Student: The target is the enamine deaminase RidA from Pseudomonadota: MTTKTFIQPRGMAEAVGPFSRAVLIGEYLHIAGTTALSHITGDYYERYVPPGIEEQTRLTLDNIKMCVEDAGGTMDDIFKVVIMLKNPEDYRKMNAVRGEYFRNAPPISTCFRAEVMRPDILVEIEAVAWLPNAGKR

The starting design is a 92-residue minibinder: MNLEGLNDRELRVNARTLLYIVEGTVEEGTATEKQALAALKAFRILRKQVEATSDKEAKATMREIERVGKKNPLLMESVFTGDFSLVGKIVQ

The two are predicted to dock like this:
Amino acid sequence: MTTKTFIQPRGMAEAVGPFSRAVLIGEYLHIAGTTALSHITGDYYERYVPPGIEEQTRLTLDNIKMCVEDAGGTMDDIFKVVIMLKNPEDYRKMNAVRGEYFRNAPPISTCFRAEVMRPDILVEIEAVAWLPNAGKR
Amino acid sequence: MNLEGLNDRELRVNARTLLYIVEGTVEEGTATEKQALAALKAFRILRKQVEATSDKEAKATMREIERVGKKNPLLMESVFTGDFSLVGKIVQ
Repeated sequence: MTTKTFIQPRGMAEAVGPFSRAVLIGEYLHIAGTTALSHITGDYYERYVPPGIEEQTRLTLDNIKMCVEDAGGTMDDIFKVVIMLKNPEDYRKMNAVRGEYFRNAPPISTCFRAEVMRPDILVEIEAVAWLPNAGKR
Repeated sequence: MNLEGLNDRELRVNARTLLYIVEGTVEEGTATEKQALAALKAFRILRKQVEATSDKEAKATMREIERVGKKNPLLMESVFTGDFSLVGKIVQ
């Protein structure tokens, strides 16, 4: 019987709508679209994001890392990302930062231009991880 | 805001988040008064946890937060005292 295990790391903001941060079903962890929105600073529209793409990418991937580690995995278990990037001129800087997180077996990747729900959010990333040992505890 | 009882990885990420808000408050002028207020409260909570941990990265980040915060002595006084009534002057 396959169950759903919902992941909400401490120190990461609760979802601001009717969605979960991540869900583990079978061997696959599905991580919702994640941004650099600060968990420290209040309600959704009050949440701080740093102004630069490098800082936003780093915080976004740190948040994704918390989700995958809370599920018992590592960043190396992520095999697929979808990247919504507001400004195409940020692509090289975003890539430099994500390369720090995905050194070994980089995930398959789709990156496209999108303005997401707040205009100051420069990047949003959705991820999927394969956790072959999930549910064995 | 659930900033109590963080493990080392959660503490590292939230310290980095705090660093960026403090930079936004003190150096860049990109933090609003509400964001700065929340950062001051978080600074007090996270500083206590970082003091209690052995995690070198979190400690290094907290030292950097303090270095940046000291550029605005009113910010550091507010963090130390817990009196946030002057946060509006911090974000000028």

Where do they meet?

Tutor: The binder's first helix runs from the target's Arg10 and Gly11 loop along a helical surface bearing Glu69, Met66, Asp62 and Leu59. Together with the second helix, it also covers the target loop containing Ser38, Ile40 and Tyr48. All structures and outcomes here are computed, and none has been measured.

Student: What happens with leucine 6 to aspartate and glutamate 10 to glutamine?

Tutor: Predicted binding is far weaker. In the parent sequence, meaning the best design so far, both residues lie against target Arg10, and binder Glu10 forms a salt bridge with it. Disturbing that patch may be costly, but the mutant cannot be placed reliably, so its contacts are unknown.

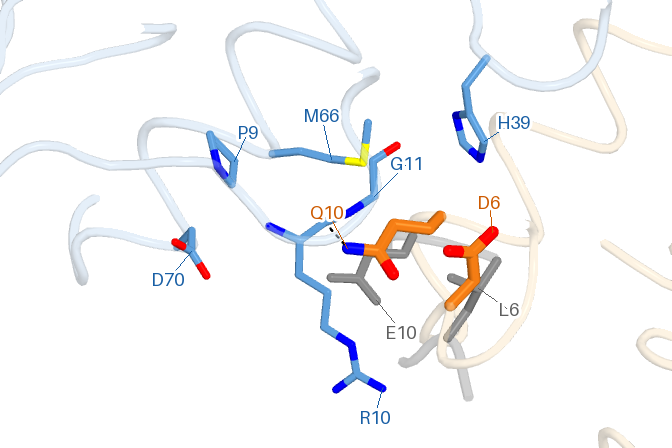
Leucine 6 to aspartate and glutamate 10 to glutamine near target Arg10 and Met66, with old side chains gray, new ones orange and target residues blue. Each close-up shows one of several predicted models, with close polar atoms joined by dashes; the discussion ignores those that don't recur across predictions.

Student: And glycine 5 to asparagine with asparagine 14 to leucine?

Tutor: Predicted affinity decreases sharply, and no dependable binding arrangement emerges. Binder Gly5 originally makes a backbone hydrogen bond with target Arg10, while binder Asn14 bonds to the backbone of target Gly11. A leucine side chain cannot supply that bond, though either mutation could be responsible.

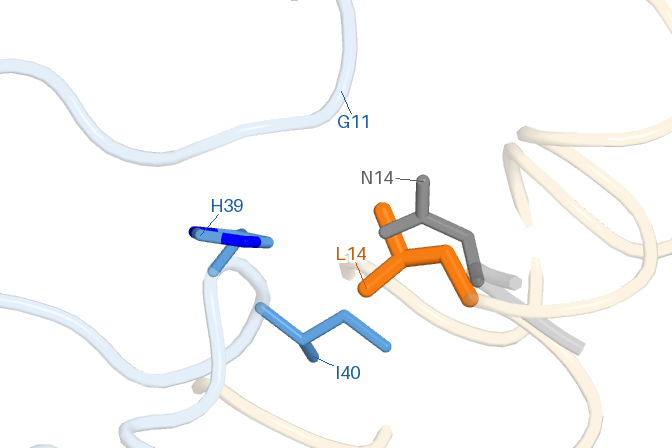
Asparagine 14 to leucine, overlaid on the parent's pose, near target Gly11, His39 and Ile40.

Student: What about threonine 17 to methionine with tyrosine 20 to asparagine?

Tutor: Predicted binding is about the same. Met17 keeps target Ser38 but loses Ile40, while Asn20 trades contact with target Leu59 for a hydrogen bond to Glu55. Binder Arg16 also switches its salt bridge from target Asp62 to Glu55, so gains may offset losses.

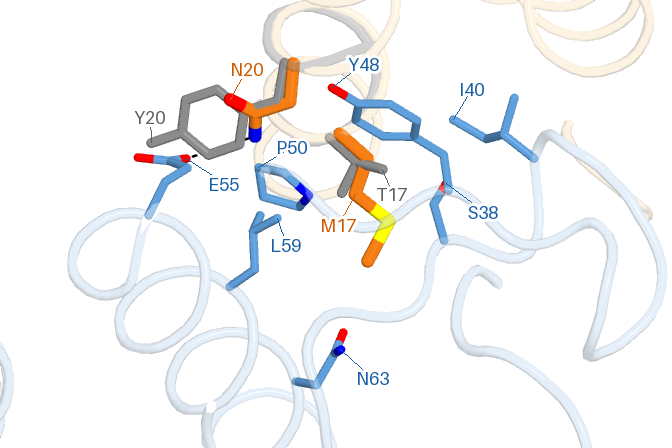
Threonine 17 to methionine and tyrosine 20 to asparagine beside target Ser38, Glu55 and Leu59.

Student: How does glycine 5 to asparagine fare with phenylalanine 80 to glutamate?

Tutor: It matches the parent sequence in silico. Asn5 preserves the backbone bond with target Arg10, and binder position 80 has no lasting target contact either way. This suggests that Leu14 is the harmful partner in the earlier pair.

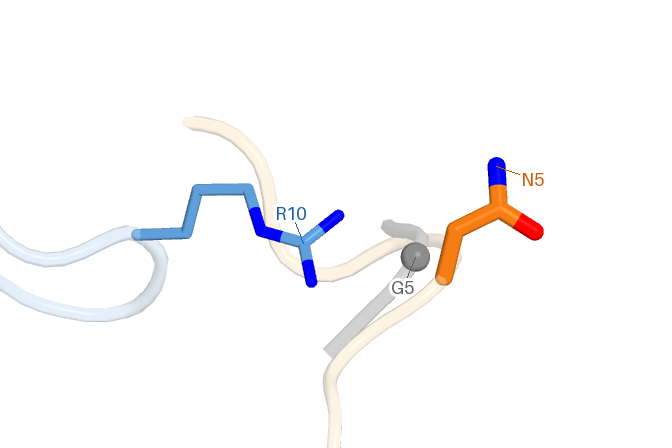
Glycine 5 to asparagine beside target Arg10.

Student: Threonine 17 to glutamine and threonine 30 to methionine?

Tutor: Predicted affinity is essentially unchanged. Gln17 leaves target Ser38 and Ile40 to hydrogen bond with Asn63. Met30 gives up a hydrogen bond to target Tyr48 and rests on Pro51. It looks like an even exchange.

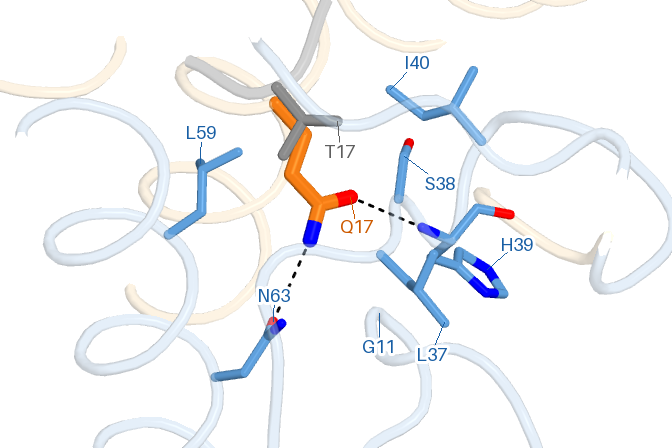
Threonine 17 to glutamine among target Ser38, Ile40 and Asn63.

Student: What comes of tyrosine 20 to lysine with threonine 30 to tyrosine?

Tutor: This mutant greatly underperforms in silico. Lys20 gains a backbone hydrogen bond with target Tyr48 but loses the ring's contacts with Pro50 and Leu59. Tyr30 only grazes target Tyr48, without threonine's hydrogen bond. A charge beside nonpolar surface, or a bulky ring in the binder's loop, could explain it.

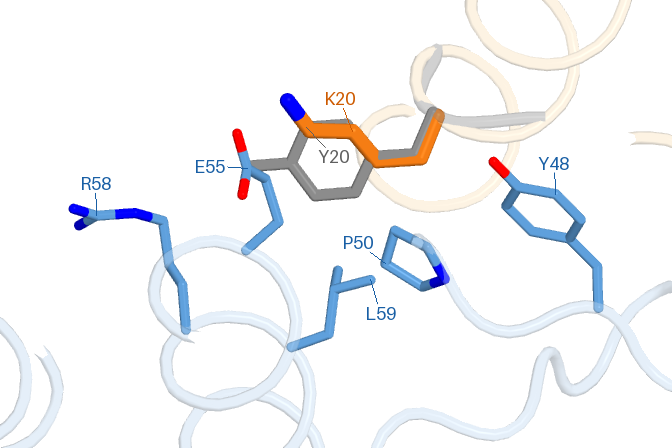
Tyrosine 20 to lysine near target Tyr48, Pro50, Glu55 and Leu59.

Student: And arginine 9 to histidine with glutamate 10 to tyrosine?

Tutor: The pair is predicted to diminish binding greatly. His9 hydrogen bonds to target Glu69, and Tyr10 spreads over the target's Pro9 to Gly11 and bonds to Asp70. However, the salt bridges to target Glu69, Asp70 and Arg10 vanish. Added contact apparently cannot replace matched charges here.

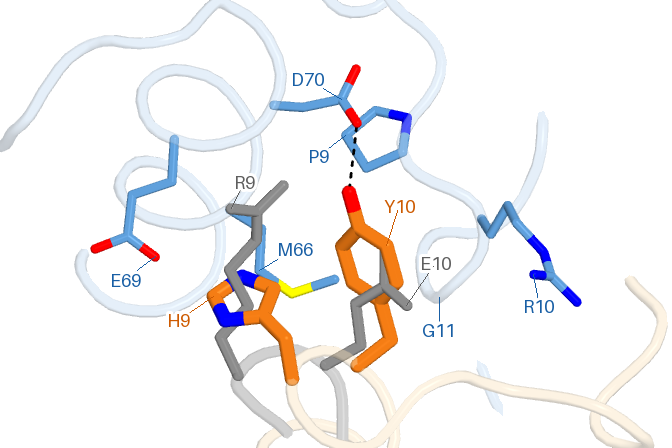
Arginine 9 to histidine and glutamate 10 to tyrosine near target Arg10, Glu69 and Asp70.

Student: What about valine 13 to arginine with isoleucine 21 to tryptophan?

Tutor: Predicted binding is much weaker. Compact Val13 sits against target Asp62 and Met66, whereas Arg13 pairs with target Glu69 but approaches the positive Lys65. Trp21 retains target Ile40 and Tyr48 and adds a bond to Ser38. Binder Asn14 loses its bond to target Gly11, so repulsion or bulk may be unsettling the helix.

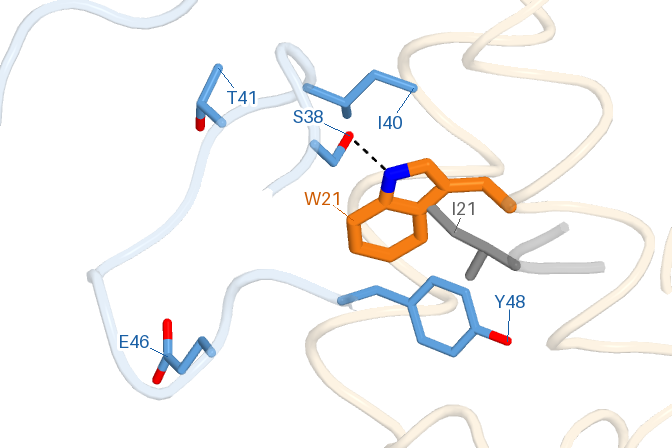
Isoleucine 21 to tryptophan beside target Ser38, Ile40 and Tyr48.

Student: Methionine 1 to serine and alanine 31 to leucine?

Tutor: Predicted affinity holds steady. Ser1 drops faint contacts with target His39 and Ile40, and Leu31 meets target Tyr48 as alanine does. Binder Glu10 loses its salt bridge to target Arg10, which suggests that this bridge alone is dispensable.

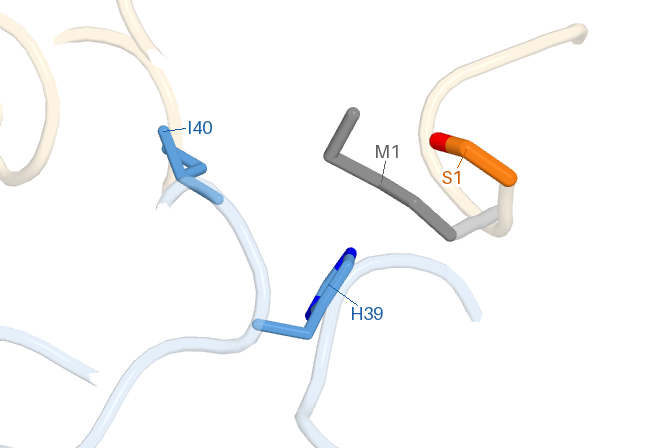
Methionine 1 to serine near target His39 and Ile40.

Student: How about glutamate 28 to glutamine with leucine 46 to isoleucine?

Tutor: Predicted affinity increases, and this mutant becomes the parent sequence. Binder position 28 still rests on target Pro51, and position 46 still only brushes target Ile40, so the contacts do not explain the gain. Removing a negative charge facing a fairly acidic site might help.

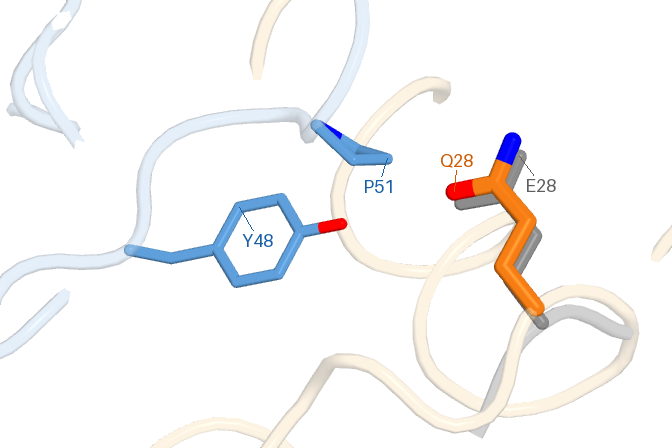
Glutamate 28 to glutamine beside target Tyr48 and Pro51.

Student: And threonine 17 to aspartate with glutamate 23 to leucine?

Tutor: Predicted binding is much stronger, and both mutations are carried forward. Asp17 keeps threonine's contacts with target Ser38 and Ile40 while adding hydrogen bonds to Ser38 and the His39 backbone. Its short carboxylate suits hydroxyl and backbone donors. That is a plausible cause, although binder Leu23 may contribute without touching the target steadily.

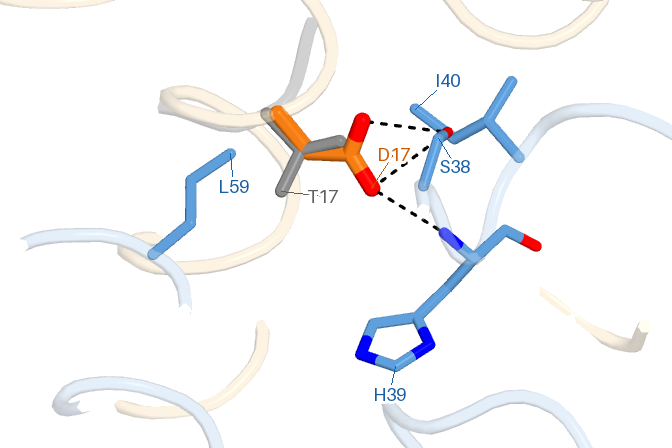
Threonine 17 to aspartate beside target Ser38, His39 and Ile40.

Student: What happens with tyrosine 20 to isoleucine and alanine 42 to tyrosine?

Tutor: There is a large decrease in predicted affinity. Ile20 keeps tyrosine's partners and adds target Tyr48, while Tyr42 stays on target Ile40, so local contacts explain little. Binder Val13 loses target Asp62 and binder Gln28 loses target Pro51, perhaps reflecting a shifted fit.

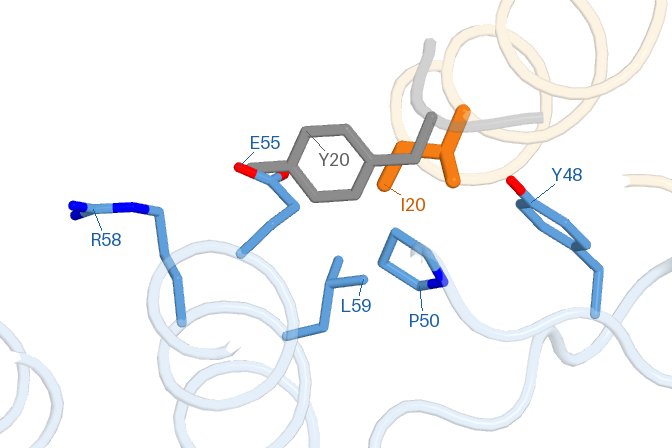
Tyrosine 20 to isoleucine among target Tyr48, Pro50, Glu55 and Leu59.

Student: Alanine 15 to glycine with glutamine 28 to glutamate?

Tutor: It underperforms the parent sequence in silico. Binder position 15 stays off the interface and position 28 stays on target Pro51, though binder Gln35 loses its packing against target Glu46. The result fits a preference for a neutral residue at 28, but glycine may also destabilize the helix.

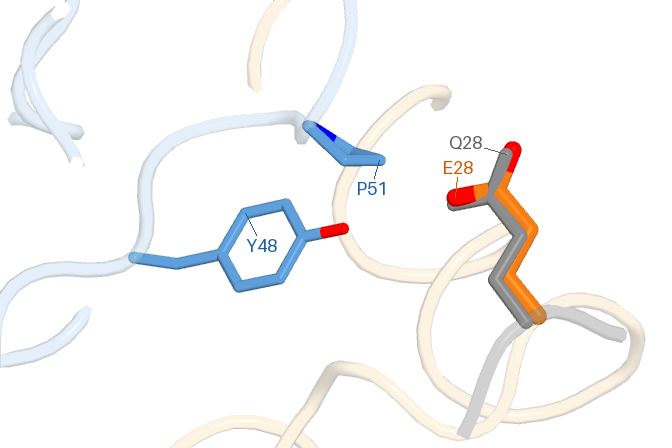
Glutamine 28 to glutamate beside target Tyr48 and Pro51.

Student: What about arginine 9 to tyrosine and glutamate 10 to methionine?

Tutor: Predicted binding is far weaker. Tyr9 lies on target Met66 instead of pairing with Glu69, and Met10 touches target Arg10 without a salt bridge. Binder Met1 also loses the target's Gly11 to Ala13. Again, removing both charges seems costly.

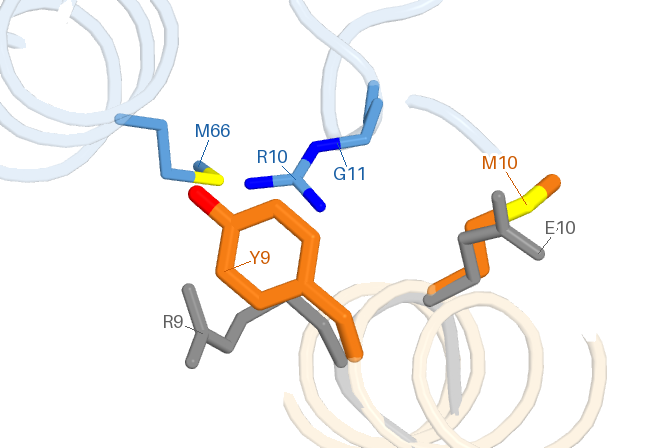
Arginine 9 to tyrosine and glutamate 10 to methionine near target Arg10 and Met66, with the parent overlaid on the new pose.

Student: And isoleucine 21 to asparagine with alanine 38 to lysine?

Tutor: Predicted affinity decreases. Asn21 keeps target Tyr48 and bonds to target Ser38, while binder Lys38 keeps target Thr41. Both lose target Ile40, whose hydrocarbon side chain probably prefers nonpolar neighbors.

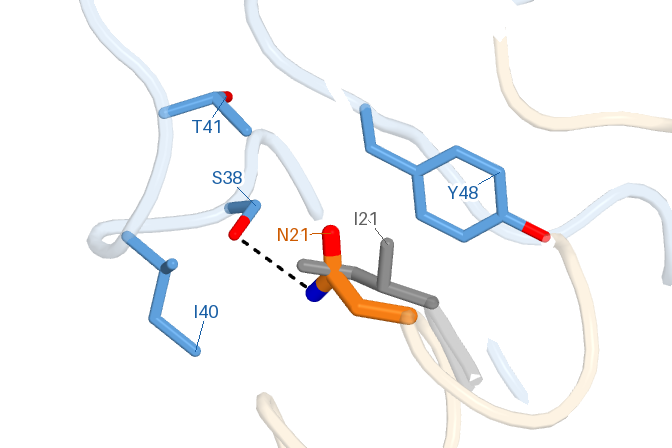
Isoleucine 21 to asparagine near target Ser38, Ile40 and Tyr48.

Student: Arginine 16 to leucine with isoleucine 21 to tryptophan?

Tutor: This mutant underperforms by a wide margin in silico, with no trustworthy placement. In the parent sequence, Arg16 pairs with target Asp62, and Ile21 fits against target Ile40 and Tyr48. Leucine cannot form that salt bridge. Tryptophan is in both this poor mutant and an earlier one and may be too large, but neither isolates it.

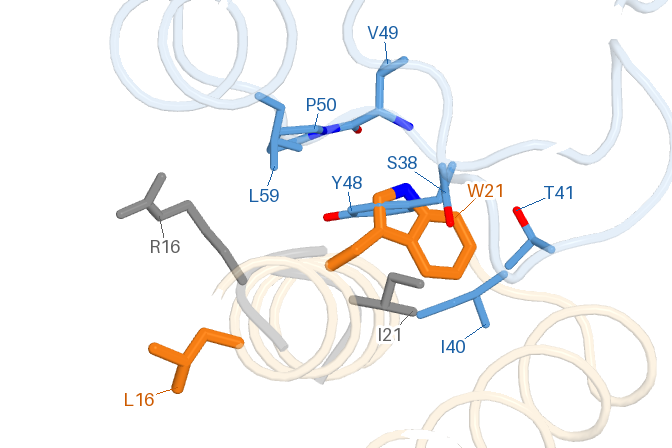
Arginine 16 to leucine and isoleucine 21 to tryptophan, overlaid on the parent's pose, near target Ile40, Tyr48 and Leu59.

Student: How does asparagine 14 to arginine fare with phenylalanine 80 to aspartate?

Tutor: The pair is predicted to boost binding and joins the parent sequence. Arg14 preserves the bond to the target's Gly11 backbone, and also reaches His39 and hydrogen bonds with Asn63. Its longer reach plausibly ties these parts of the site together. Binder position 80 remains off the interface, though its effect cannot be separated.

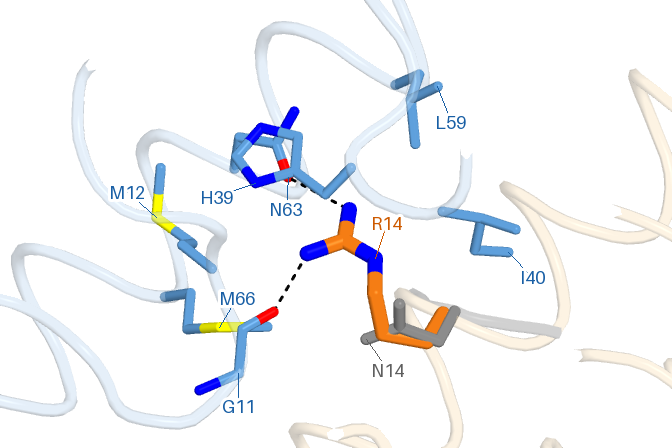
Asparagine 14 to arginine among target Gly11, His39 and Asn63.

Student: And arginine 14 to glutamine with aspartate 17 to glutamine?

Tutor: Predicted affinity decreases steeply. Gln14 holds target Gly11 but loses His39 and Asn63. Gln17 keeps only target Leu59, losing the bonds to Ser38 and His39. This supports the importance of that polar network, without showing which position matters more.

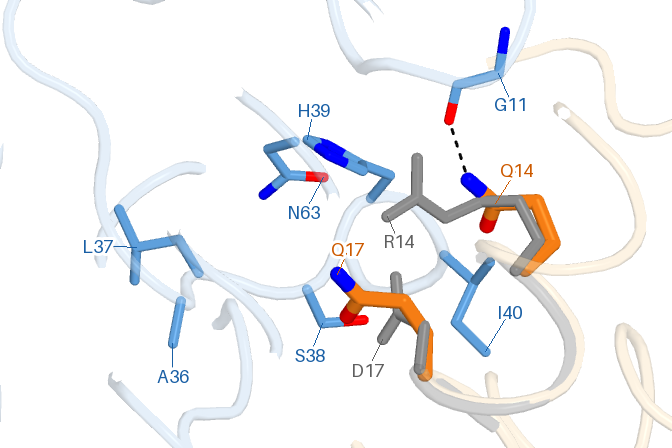
Arginine 14 to glutamine and aspartate 17 to glutamine near target Gly11, Ser38, His39 and Asn63.

Student: Which design is best overall?

Tutor: The one carrying Arg14, Asp17, Leu23, Gln28, Ile46 and Asp80. Its predicted binding is far stronger than the starting design's, and its interface is modelled with confidence.

Its sequence is: MNLEGLNDRELRVRARDLLYIVLGTVEQGTATEKQALAALKAFRIIRKQVEATSDKEAKATMREIERVGKKNPLLMESVDTGDFSLVGKIVQ

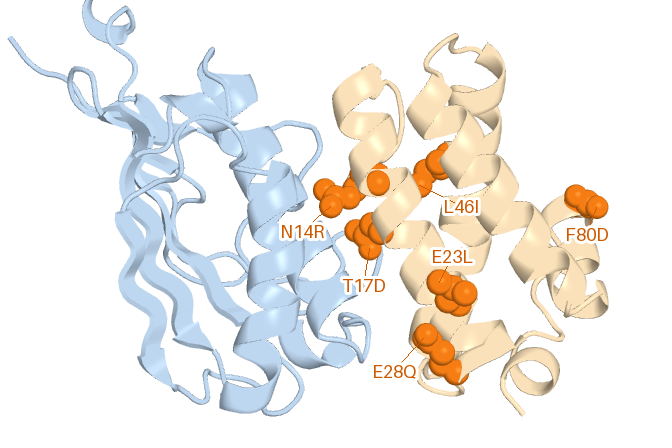
The final complex, with the target pale blue, the binder pale orange and side chains that differ from the start as orange spheres.

Student: So what does this target want from a binder?

Tutor: The predictions favor a polar center on the first helix. That means a short acceptor, Asp17, for target Ser38 and the His39 backbone, and a long donor, Arg14, spanning target Gly11 and Asn63. On one side they favor complementary charges, with binder Arg9, Glu10 and Arg16 facing target Glu69, Arg10 and Asp62 respectively, and compact Val13 against target Met66.

On the other side they favor modest nonpolar residues, binder Ile21, Ala38 and Ala42, around target Ile40, Thr41 and Tyr48. Binder Tyr20 covers target Pro50 and Leu59, although asparagine is tolerated in one pairing, and neutral Gln28 appears preferable to glutamate beside target Pro51.

The predictions disfavor removing both charges at binder positions 9 and 10, leucine at 14, lysine at 20, bulky residues at 13, 21 or 42, and polar replacements at 21 and 38. Because the mutations come in pairs, each single-position preference remains an inference.